Substitutions in a nanobody against an Actinomycetes DUF4440 domain-containing protein

The target is a DUF4440 domain-containing protein from Actinomycetes: MTLPDTLSTSEIDELEDRRYAAMVDADLDALEELLSDDVRYAHSNASVDSKASYLELLRNGTLVYHNLEHTTEAVVSRPGVVIVGGTMSGSIHMNGAAKTLNSRVAAVWVAEGERWRLLAFQPTPLPS

The starting nanobody, numbered sequentially along its chain: EVQLVESGGGLVQAGGSLRLSCVASGITISDSVLAWYRQPPGNERDWVATIYPKRTQYADSVKGRFTVSRDNAKNTLYLQMNSLEPEDTATYYCWDAFRNIWGQGTLVTVSS

A model of the two together, with the target as the first chain:
Amino acid sequence: MTLPDTLSTSEIDELEDRRYAAMVDADLDALEELLSDDVRYAHSNASVDSKASYLELLRNGTLVYHNLEHTTEAVVSRPGVVIVGGTMSGSIHMNGAAKTLNSRVAAVWVAEGERWRLLAFQPTPLPS
Amino acid sequence: EVQLVESGGGLVQAGGSLRLSCVASGITISDSVLAWYRQPPGNERDWVATIYPKRTQYADSVKGRFTVSRDNAKNTLYLQMNSLEPEDTATYYCWDAFRNIWGQGTLVTVSS
């Protein structure tokens, strides 16, 4: 059996749509499937979560995503790795404080066995 | 003024059940994300359960035994606790994630 060494545009769009929908819905089963066990998840405030600590924020309500929009501006592919450059905007609560998100983002997806999983996420807030 | 007030705690034998209530005033809970936490004697506050609009999440230690619900007409969050164990002994708090507001807590003691 031969695994594809990259993802089509429609396949990456589906993965990204699934991830953002799961964030808003707090669908932890979907996120467990989509995130690498080694994921490094950065936030706009420069904090970094592991898979376990990121999911715990959603599980206990410390981080709540109300709505998110995302775009893909560029895709860079290498065997077993896809980097998605784009934007993310929306509104959240973090530890009870309302915040808005408006960032240029990089998302790194890697092939792990039979699945593609998010290995890294890095937002950079856009200038106002 | 915004308040969350827990009630329903007490002394119960292992294997028993209790239902805790958290009544909100000054806010409407229907659109909020709410949680139950507990603090065992001499320990840190532990997460128990969170209710989202579409989903409810539970700590592994209580899954299958505890159920969270909300009654929007009474502006009240509930925690139904079944098959209680001595390890469930704690002060139970409700929390509103949107406002970072805690109730005063209600003590649950589970005796063997």

All structures and effects described here are computed predictions, judged at the binding interface, and none is measured.

Step 1 is Ser32Tyr in the binder's CDR1, where the serine makes no steady contact with the target. The variant's predicted binding falls far below that of the starting design, which remains the running best. The complex can no longer be modelled reliably. No lost serine contact explains this, though a bulky ring might disturb the loop.

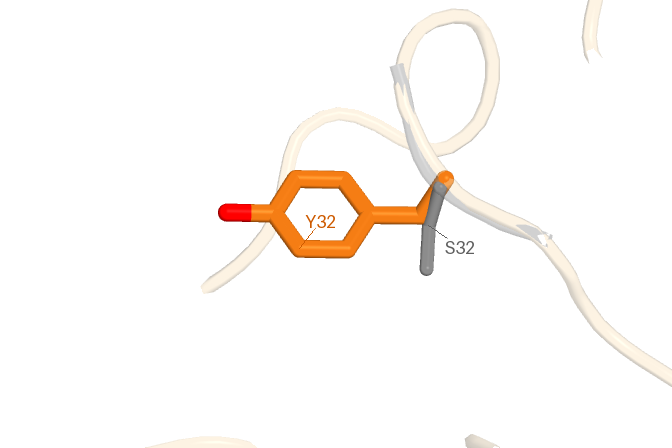
Ser32Tyr laid onto the earlier pose, with the old side chain gray, the new one orange and no target residue (blue in the close-ups) near enough to draw. Here and below, any dashes link polar atoms that lie close in one sampled model; the discussion ignores those that don't recur across predictions.

Step 2 is Gln57His in CDR2. The glutamine hydrogen-bonds to the backbone of target Ala26 and rests against target Leu28 and Arg59. The substitution strongly favors predicted binding, and the variant becomes the running best. Histidine keeps the same contacts, while binder Lys54 loses its salt bridge to target Asp25, so the contacts do not explain the gain. Possibly a flat, rigid ring fits here better than a flexible amide.

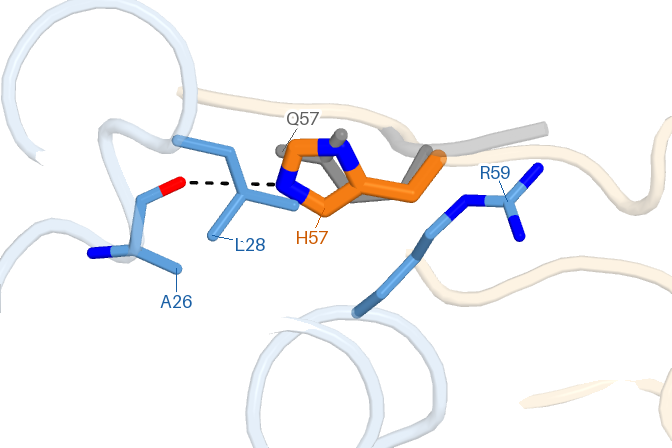
Gln57His with target Ala26, Leu28 and Arg59.

Step 3 pairs Thr50Ala and Tyr58Lys in CDR2. Thr50 hydrogen-bonds to the target backbone at Arg59 and Asn60 and leans on Asn60, while the backbone of Tyr58 bonds to target Arg59. The pair seems to hurt predicted binding and is dropped. Alanine still meets Asn60 but has no hydroxyl to bond with, and Lys58 only grazes Arg59. Binder Arg55 gains a bond to the target's Asp25 backbone, and binder Tyr52 loses one to its Leu63 backbone. The missing hydroxyl is a plausible cause, but neither substitution is isolated.

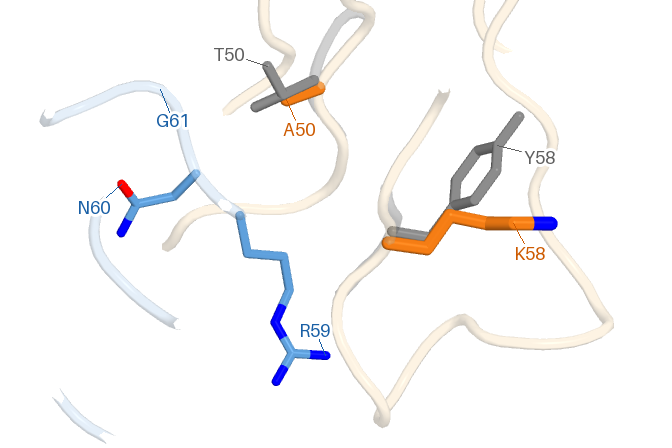
Thr50Ala and Tyr58Lys with target Arg59, Asn60 and Gly61.

Step 4 combines Arg55Leu in CDR2 with Asn100Gln in CDR3. Arg55 lies against target Asp27 and forms a salt bridge with it, and Asn100 touches target Gly96. The binder is expected to bind less avidly, so the running best stands. Leucine keeps the contact with Asp27 but cannot pair with its charge. Gln100 adds contact and a backbone hydrogen bond at target Asn95, and binder Lys54 regains its bridge to target Asp25. These gains may not repay the lost Asp27 pairing.

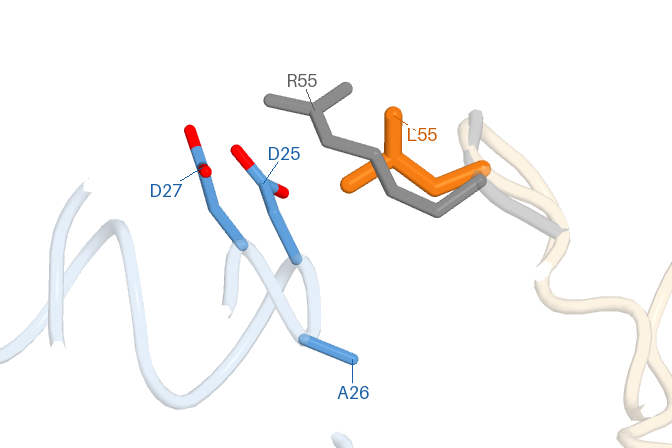
Arg55Leu with target Asp25, Ala26 and Asp27.

Step 5 makes Ala97Tyr and Phe98Trp in CDR3. Ala97 only brushes target Gly61, Val64, His93 and Gly96. Phe98 covers target Val64, His66 and His93, and its backbone bonds to His93. The modelled binder holds the target much less firmly, and both substitutions are discarded. Tyr97 takes over the Val64 and His93 contacts, meets Gly61 and bonds to the target's Asn60 backbone, leaving Trp98 with only His66. Binder Thr50, Tyr52 and Trp95 all lose contacts, which suggests that the enlarged rings crowd the interface.

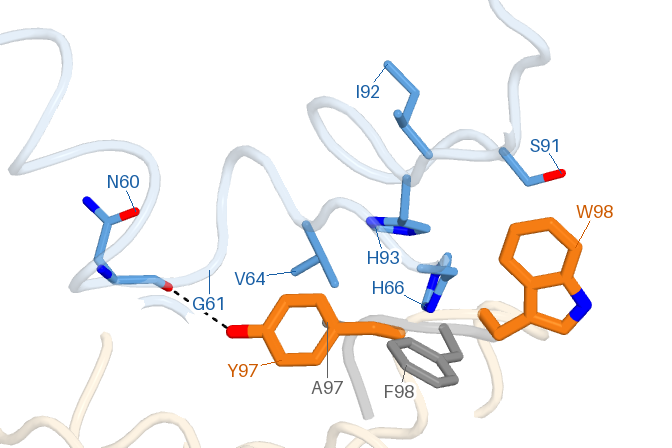
Ala97Tyr and Phe98Trp with target Asn60, Gly61, Val64, His66 and Ser91 to His93.

Step 6 joins Lys54Arg in CDR2 to Phe98Leu. Lys54 now hardly reaches target Asp25, while Phe98 sits on target Val64, His66 and His93. The predicted effect is favorable for binding, and both substitutions enter the running best. Arg54 forms a salt bridge with Asp25, and Leu98 preserves the phenylalanine's contacts, including the backbone bond. Binder Tyr58 and Asp60 lose their backbone bond and salt bridge, respectively, to target Arg59. Arginine's longer reach may account for the gain, although it is not tested alone.

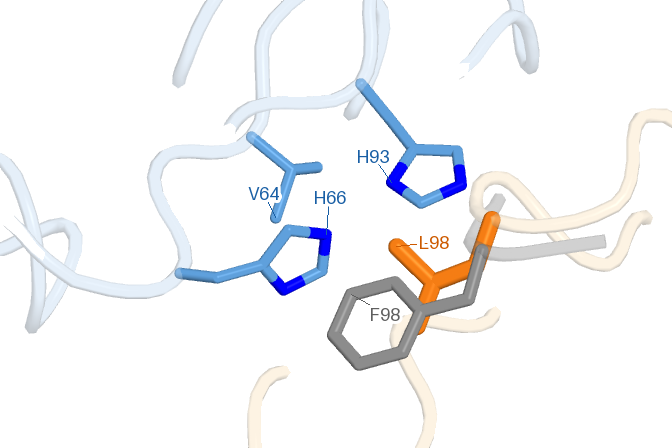
Phe98Leu with target Val64, His66 and His93.

Step 7 is Thr50Lys with Arg55Pro. In the running best, Thr50 bonds to the backbone of target Arg59 and touches Asn60, and Arg55 pairs with target Asp27. Predicted binding greatly underperforms the running best, which is kept. No dependable binding arrangement emerges. Lysine may be too long for a site against the target backbone, and proline both removes a charge and constrains the loop, so either could be responsible.

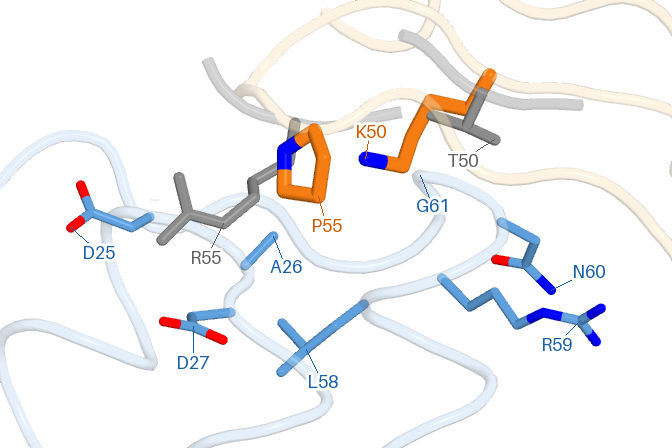
Thr50Lys and Arg55Pro with target Asp25 to Asp27 and Leu58 to Gly61.

Step 8 brings together Ala35Trp in CDR1 and Thr50Ile. Ala35 lightly touches target Asn60, which Thr50 also contacts while bonding to the Arg59 backbone. The pair strongly disfavors predicted binding and is not kept. The binder shifts on the target, with Trp35 against target Gly61 and Ile50 only skimming Arg59 to Gly61. Binder His57 and Ala97 gain contacts, but Tyr37, Trp47 and Tyr52 lose their links to target Asn60, Arg59 and Leu58, respectively. Added bulk and the loss of the hydroxyl probably unseat the original fit.

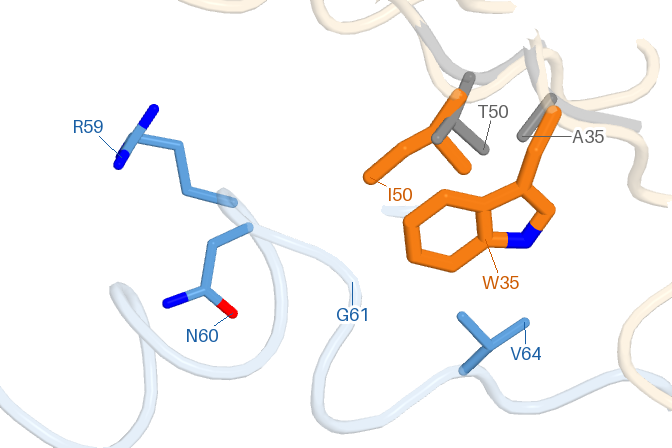
Ala35Trp and Thr50Ile with target Arg59, Asn60, Gly61 and Val64, the old binder laid onto the new pose.

Step 9 is Thr50Asp alone, replacing the hydroxyl that bonds to the backbone of target Arg59. The change appears to hurt predicted binding badly, and threonine stays. The binder has no reliable placement on the target. Threonine probably donates its hydrogen bond to a backbone carbonyl, which a charged aspartate cannot do, so polarity alone does not seem to be enough.

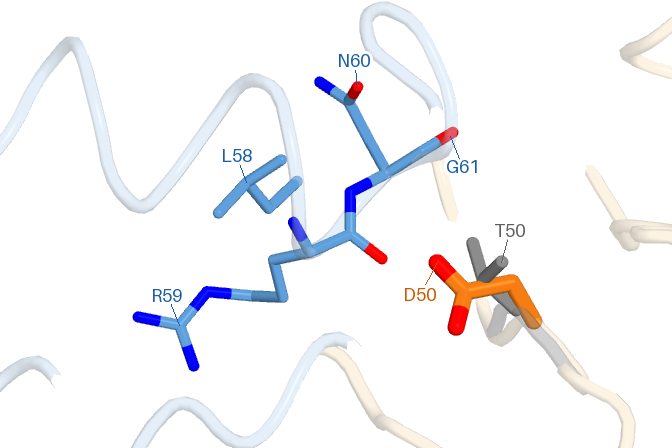
Thr50Asp laid onto the earlier pose, with target Leu58 to Gly61.

Step 10 is Val33Leu in CDR1, where the valine rests on target Val64. The binder is predicted to bind less avidly, and valine is retained. Leucine still meets Val64, but binder Tyr52 loses both that residue and its bond to the target's Leu63 backbone, and binder Asn100 leaves target Gly96. Binder Tyr58 and Asp60 recover their links to target Arg59. The longer side chain probably nudges Tyr52 off a surface they share.

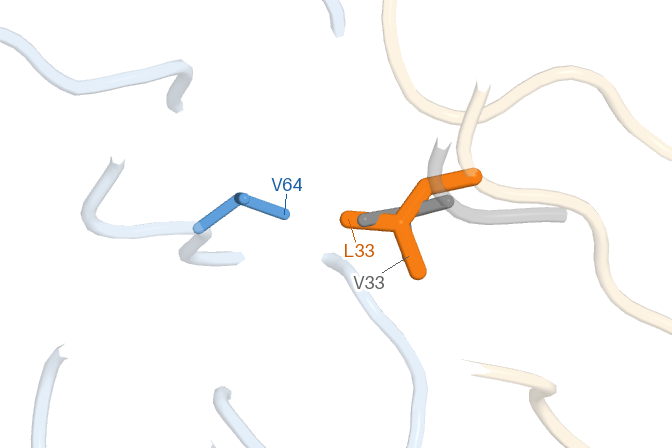
Val33Leu with target Val64.

Step 11 combines Thr50Asp and Tyr52Asp in CDR2. Thr50 contacts target Arg59 and Asn60, while Tyr52 nestles among target Ala26, Leu58 and Val64 and hydrogen-bonds to the backbone at Leu58 and Leu63. The predicted hold on the target is far weaker, and the running best is unchanged. The complex cannot be modelled with any certainty. A carboxylate should suit the tyrosine's nonpolar surroundings poorly, but Thr50Asp alone already has this outcome, so the cost of Tyr52Asp is unknown.

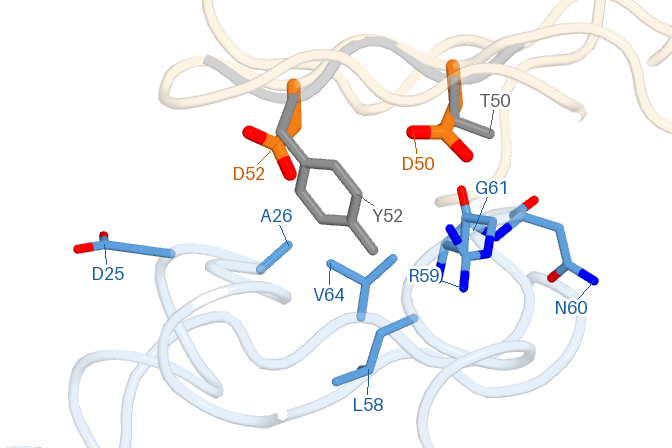
Thr50Asp and Tyr52Asp laid onto the earlier pose, with target Asp25, Ala26, Leu58 to Gly61 and Val64.

Step 12 is Leu98Ser. The leucine lies across target Val64, His66 and His93, with its backbone bonded to His93. The predicted effect is about neutral for binding, and the running best keeps leucine. Serine gives up the side-chain packing but retains the backbone bond, while binder Tyr58 and Asp60 reconnect with target Arg59. Either that packing contributes little or the restored contacts offset its loss.

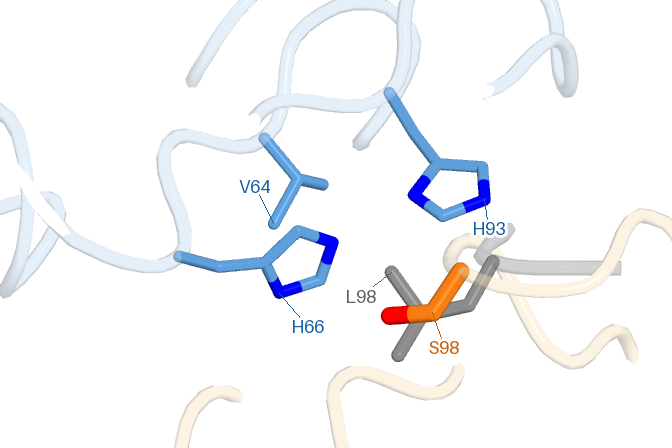
Leu98Ser with target Val64, His66 and His93.

Step 13 pairs Tyr52Phe with Leu98Pro. Tyr52 bonds to the target backbone at Leu58 and Leu63, and both old residues touch target Val64. The variant's computed binding trails the running best by a wide margin, and it is set aside. Without the hydroxyl, Phe52 loses those bonds and contacts only target Ala26. Pro98 keeps target His66 and His93, including the backbone bond, but leaves Val64. Binder Tyr37 loses its bond to target Asn60, though the links from binder Tyr58 and Asp60 to target Arg59 return. The hydroxyl may position the ring, but proline could share the blame.

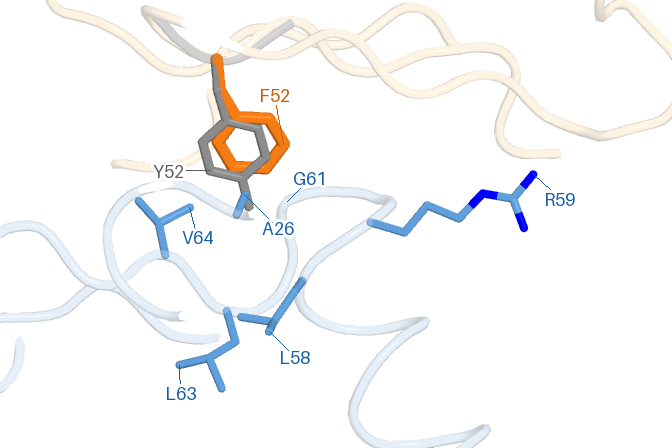
Tyr52Phe with target Ala26, Leu58, Arg59, Gly61, Leu63 and Val64.

Step 14 makes Tyr52Ile and Ala97Pro. Tyr52 sits among target Ala26, Leu58 and Val64, while Ala97 now touches target Gly61 and shares a backbone-to-backbone hydrogen bond with target Gly96. These substitutions heavily disfavor predicted binding, and neither is adopted. No trustworthy complex is obtained. Isoleucine lacks tyrosine's reach and hydroxyl, and proline has no backbone amide hydrogen and may distort CDR3, but their effects cannot be separated.

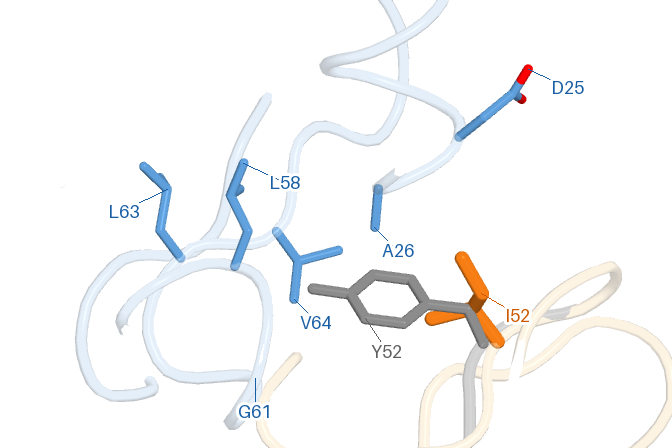
Tyr52Ile with target Asp25, Ala26, Leu58, Gly61, Leu63 and Val64.

Step 15 is Arg55Gly with Tyr58Leu. Arg55 forms its salt bridge with target Asp27, and Tyr58 has only a marginal contact with target Arg59. The change seems to hurt in the prediction, so the running best stays. Gly55 has no lasting target contact, and binder Tyr52 loses its packing against target Leu58, although the backbone of binder Leu58 bonds to target Arg59. As in step 4, a lost Asp27 pairing may contribute.

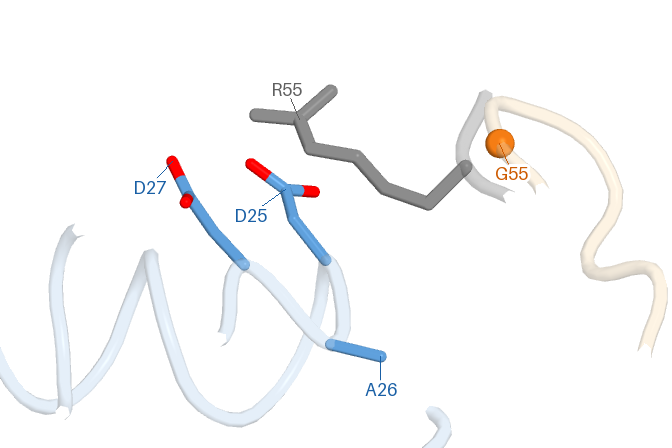
Arg55Gly with target Asp25, Ala26 and Asp27.

Step 16 combines Ala35Pro and Arg55Lys. Ala35 just reaches target Asn60, and Arg55 pairs with target Asp27. The modelled binder binds less avidly and is not carried forward. Lysine keeps both the packing and the salt bridge, so lost charge is not the explanation. Pro35 only grazes target Asn60 and Gly61, and binder Thr50 no longer rests against Asn60. Proline may disturb the strand beside Thr50, or lysine may be a poorer partner than arginine.

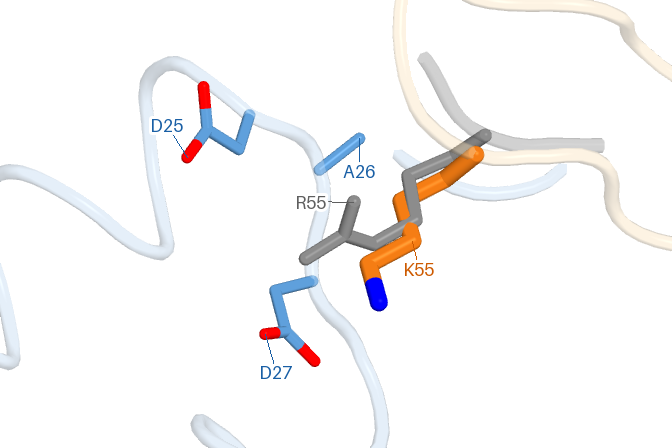
Arg55Lys with target Asp25, Ala26 and Asp27.

Step 17 joins Tyr52Gly to Arg55Lys, replacing the ring among target Ala26, Leu58 and Val64 and the arginine paired with target Asp27. The binder is predicted to hold the target less firmly, and the running best remains. Gly52 makes no steady contact, and Lys55 touches Asp27 without a salt bridge, while binder Arg54 settles against target Asp25. The vacated tyrosine site is a likely cost, possibly compounded by the lost bridge.

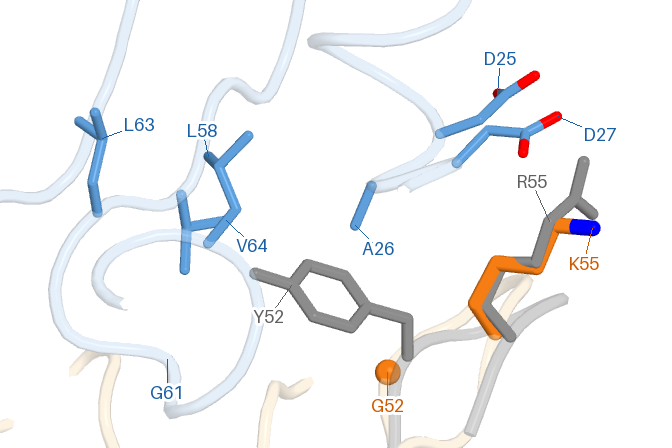
Tyr52Gly and Arg55Lys with target Asp25 to Asp27, Leu58, Gly61, Leu63 and Val64.

Step 18 is Tyr52Ser alone, removing the ring that touches target Ala26, Leu58 and Val64 and bonds to the Leu58 and Leu63 backbone. The computed effect is unfavorable for binding, and tyrosine stays. Serine makes no steady contact, presumably because its hydroxyl cannot reach as far. Binder Thr50 loses its packing against target Asn60, while binder Arg55 picks up target Ala26 and the Asp25 backbone. Serine and glycine variants lose less than those with phenylalanine or isoleucine, which hints that the accompanying prolines add to the losses in steps 13 and 14.

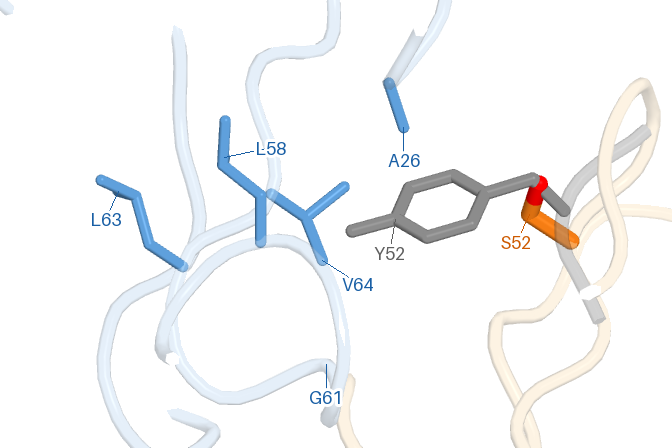
Tyr52Ser with target Ala26, Leu58, Gly61, Leu63 and Val64.

The best design overall comes from step 6 and carries Lys54Arg, Gln57His and Phe98Leu. It has a confidently modelled interface and is predicted to bind far better than the starting nanobody.

Its sequence is: EVQLVESGGGLVQAGGSLRLSCVASGITISDSVLAWYRQPPGNERDWVATIYPRRTHYADSVKGRFTVSRDNAKNTLYLQMNSLEPEDTATYYCWDALRNIWGQGTLVTVSS

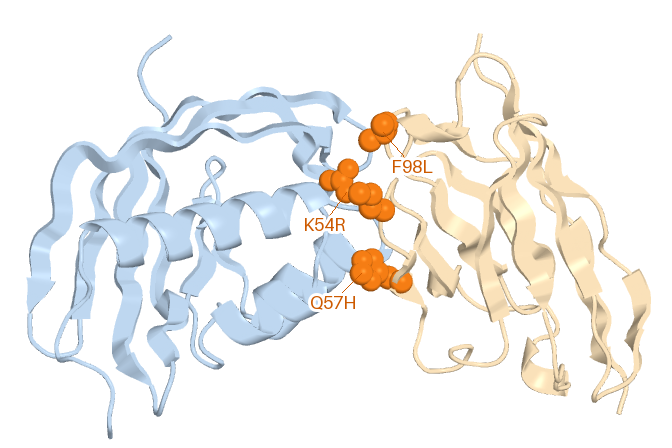
The whole final complex, with the target pale blue, the binder pale orange and the side chains that differ from the start as orange spheres.

The predictions favor a binder that fits closely to the target's backbone from Leu58 to Leu63. That calls for threonine's small hydrogen-bond donor at binder position 50 and tyrosine's ring and hydroxyl at 52, with compact Val33 sharing target Val64. Binder Tyr37, Trp47 and Trp95 complete the contact with target Arg59 to Gly61. Histidine at 57, against target Ala26, Leu28 and Arg59, gives the clearest single gain.

Facing target Asp25 and Asp27, the predictions lean toward arginines at binder positions 54 and 55, though this rests on paired substitutions. In CDR3, Ala97 and Asn100 meet target Gly96, and position 98 accepts leucine or serine, both of which keep the backbone bond to target His93. The predictions argue against aspartate at 50, shrinking Tyr52 and enlarging Ser32 or Val33. Large rings at 35, 97 and 98 and prolines at the interface also fare poorly, although each is seen only alongside another substitution.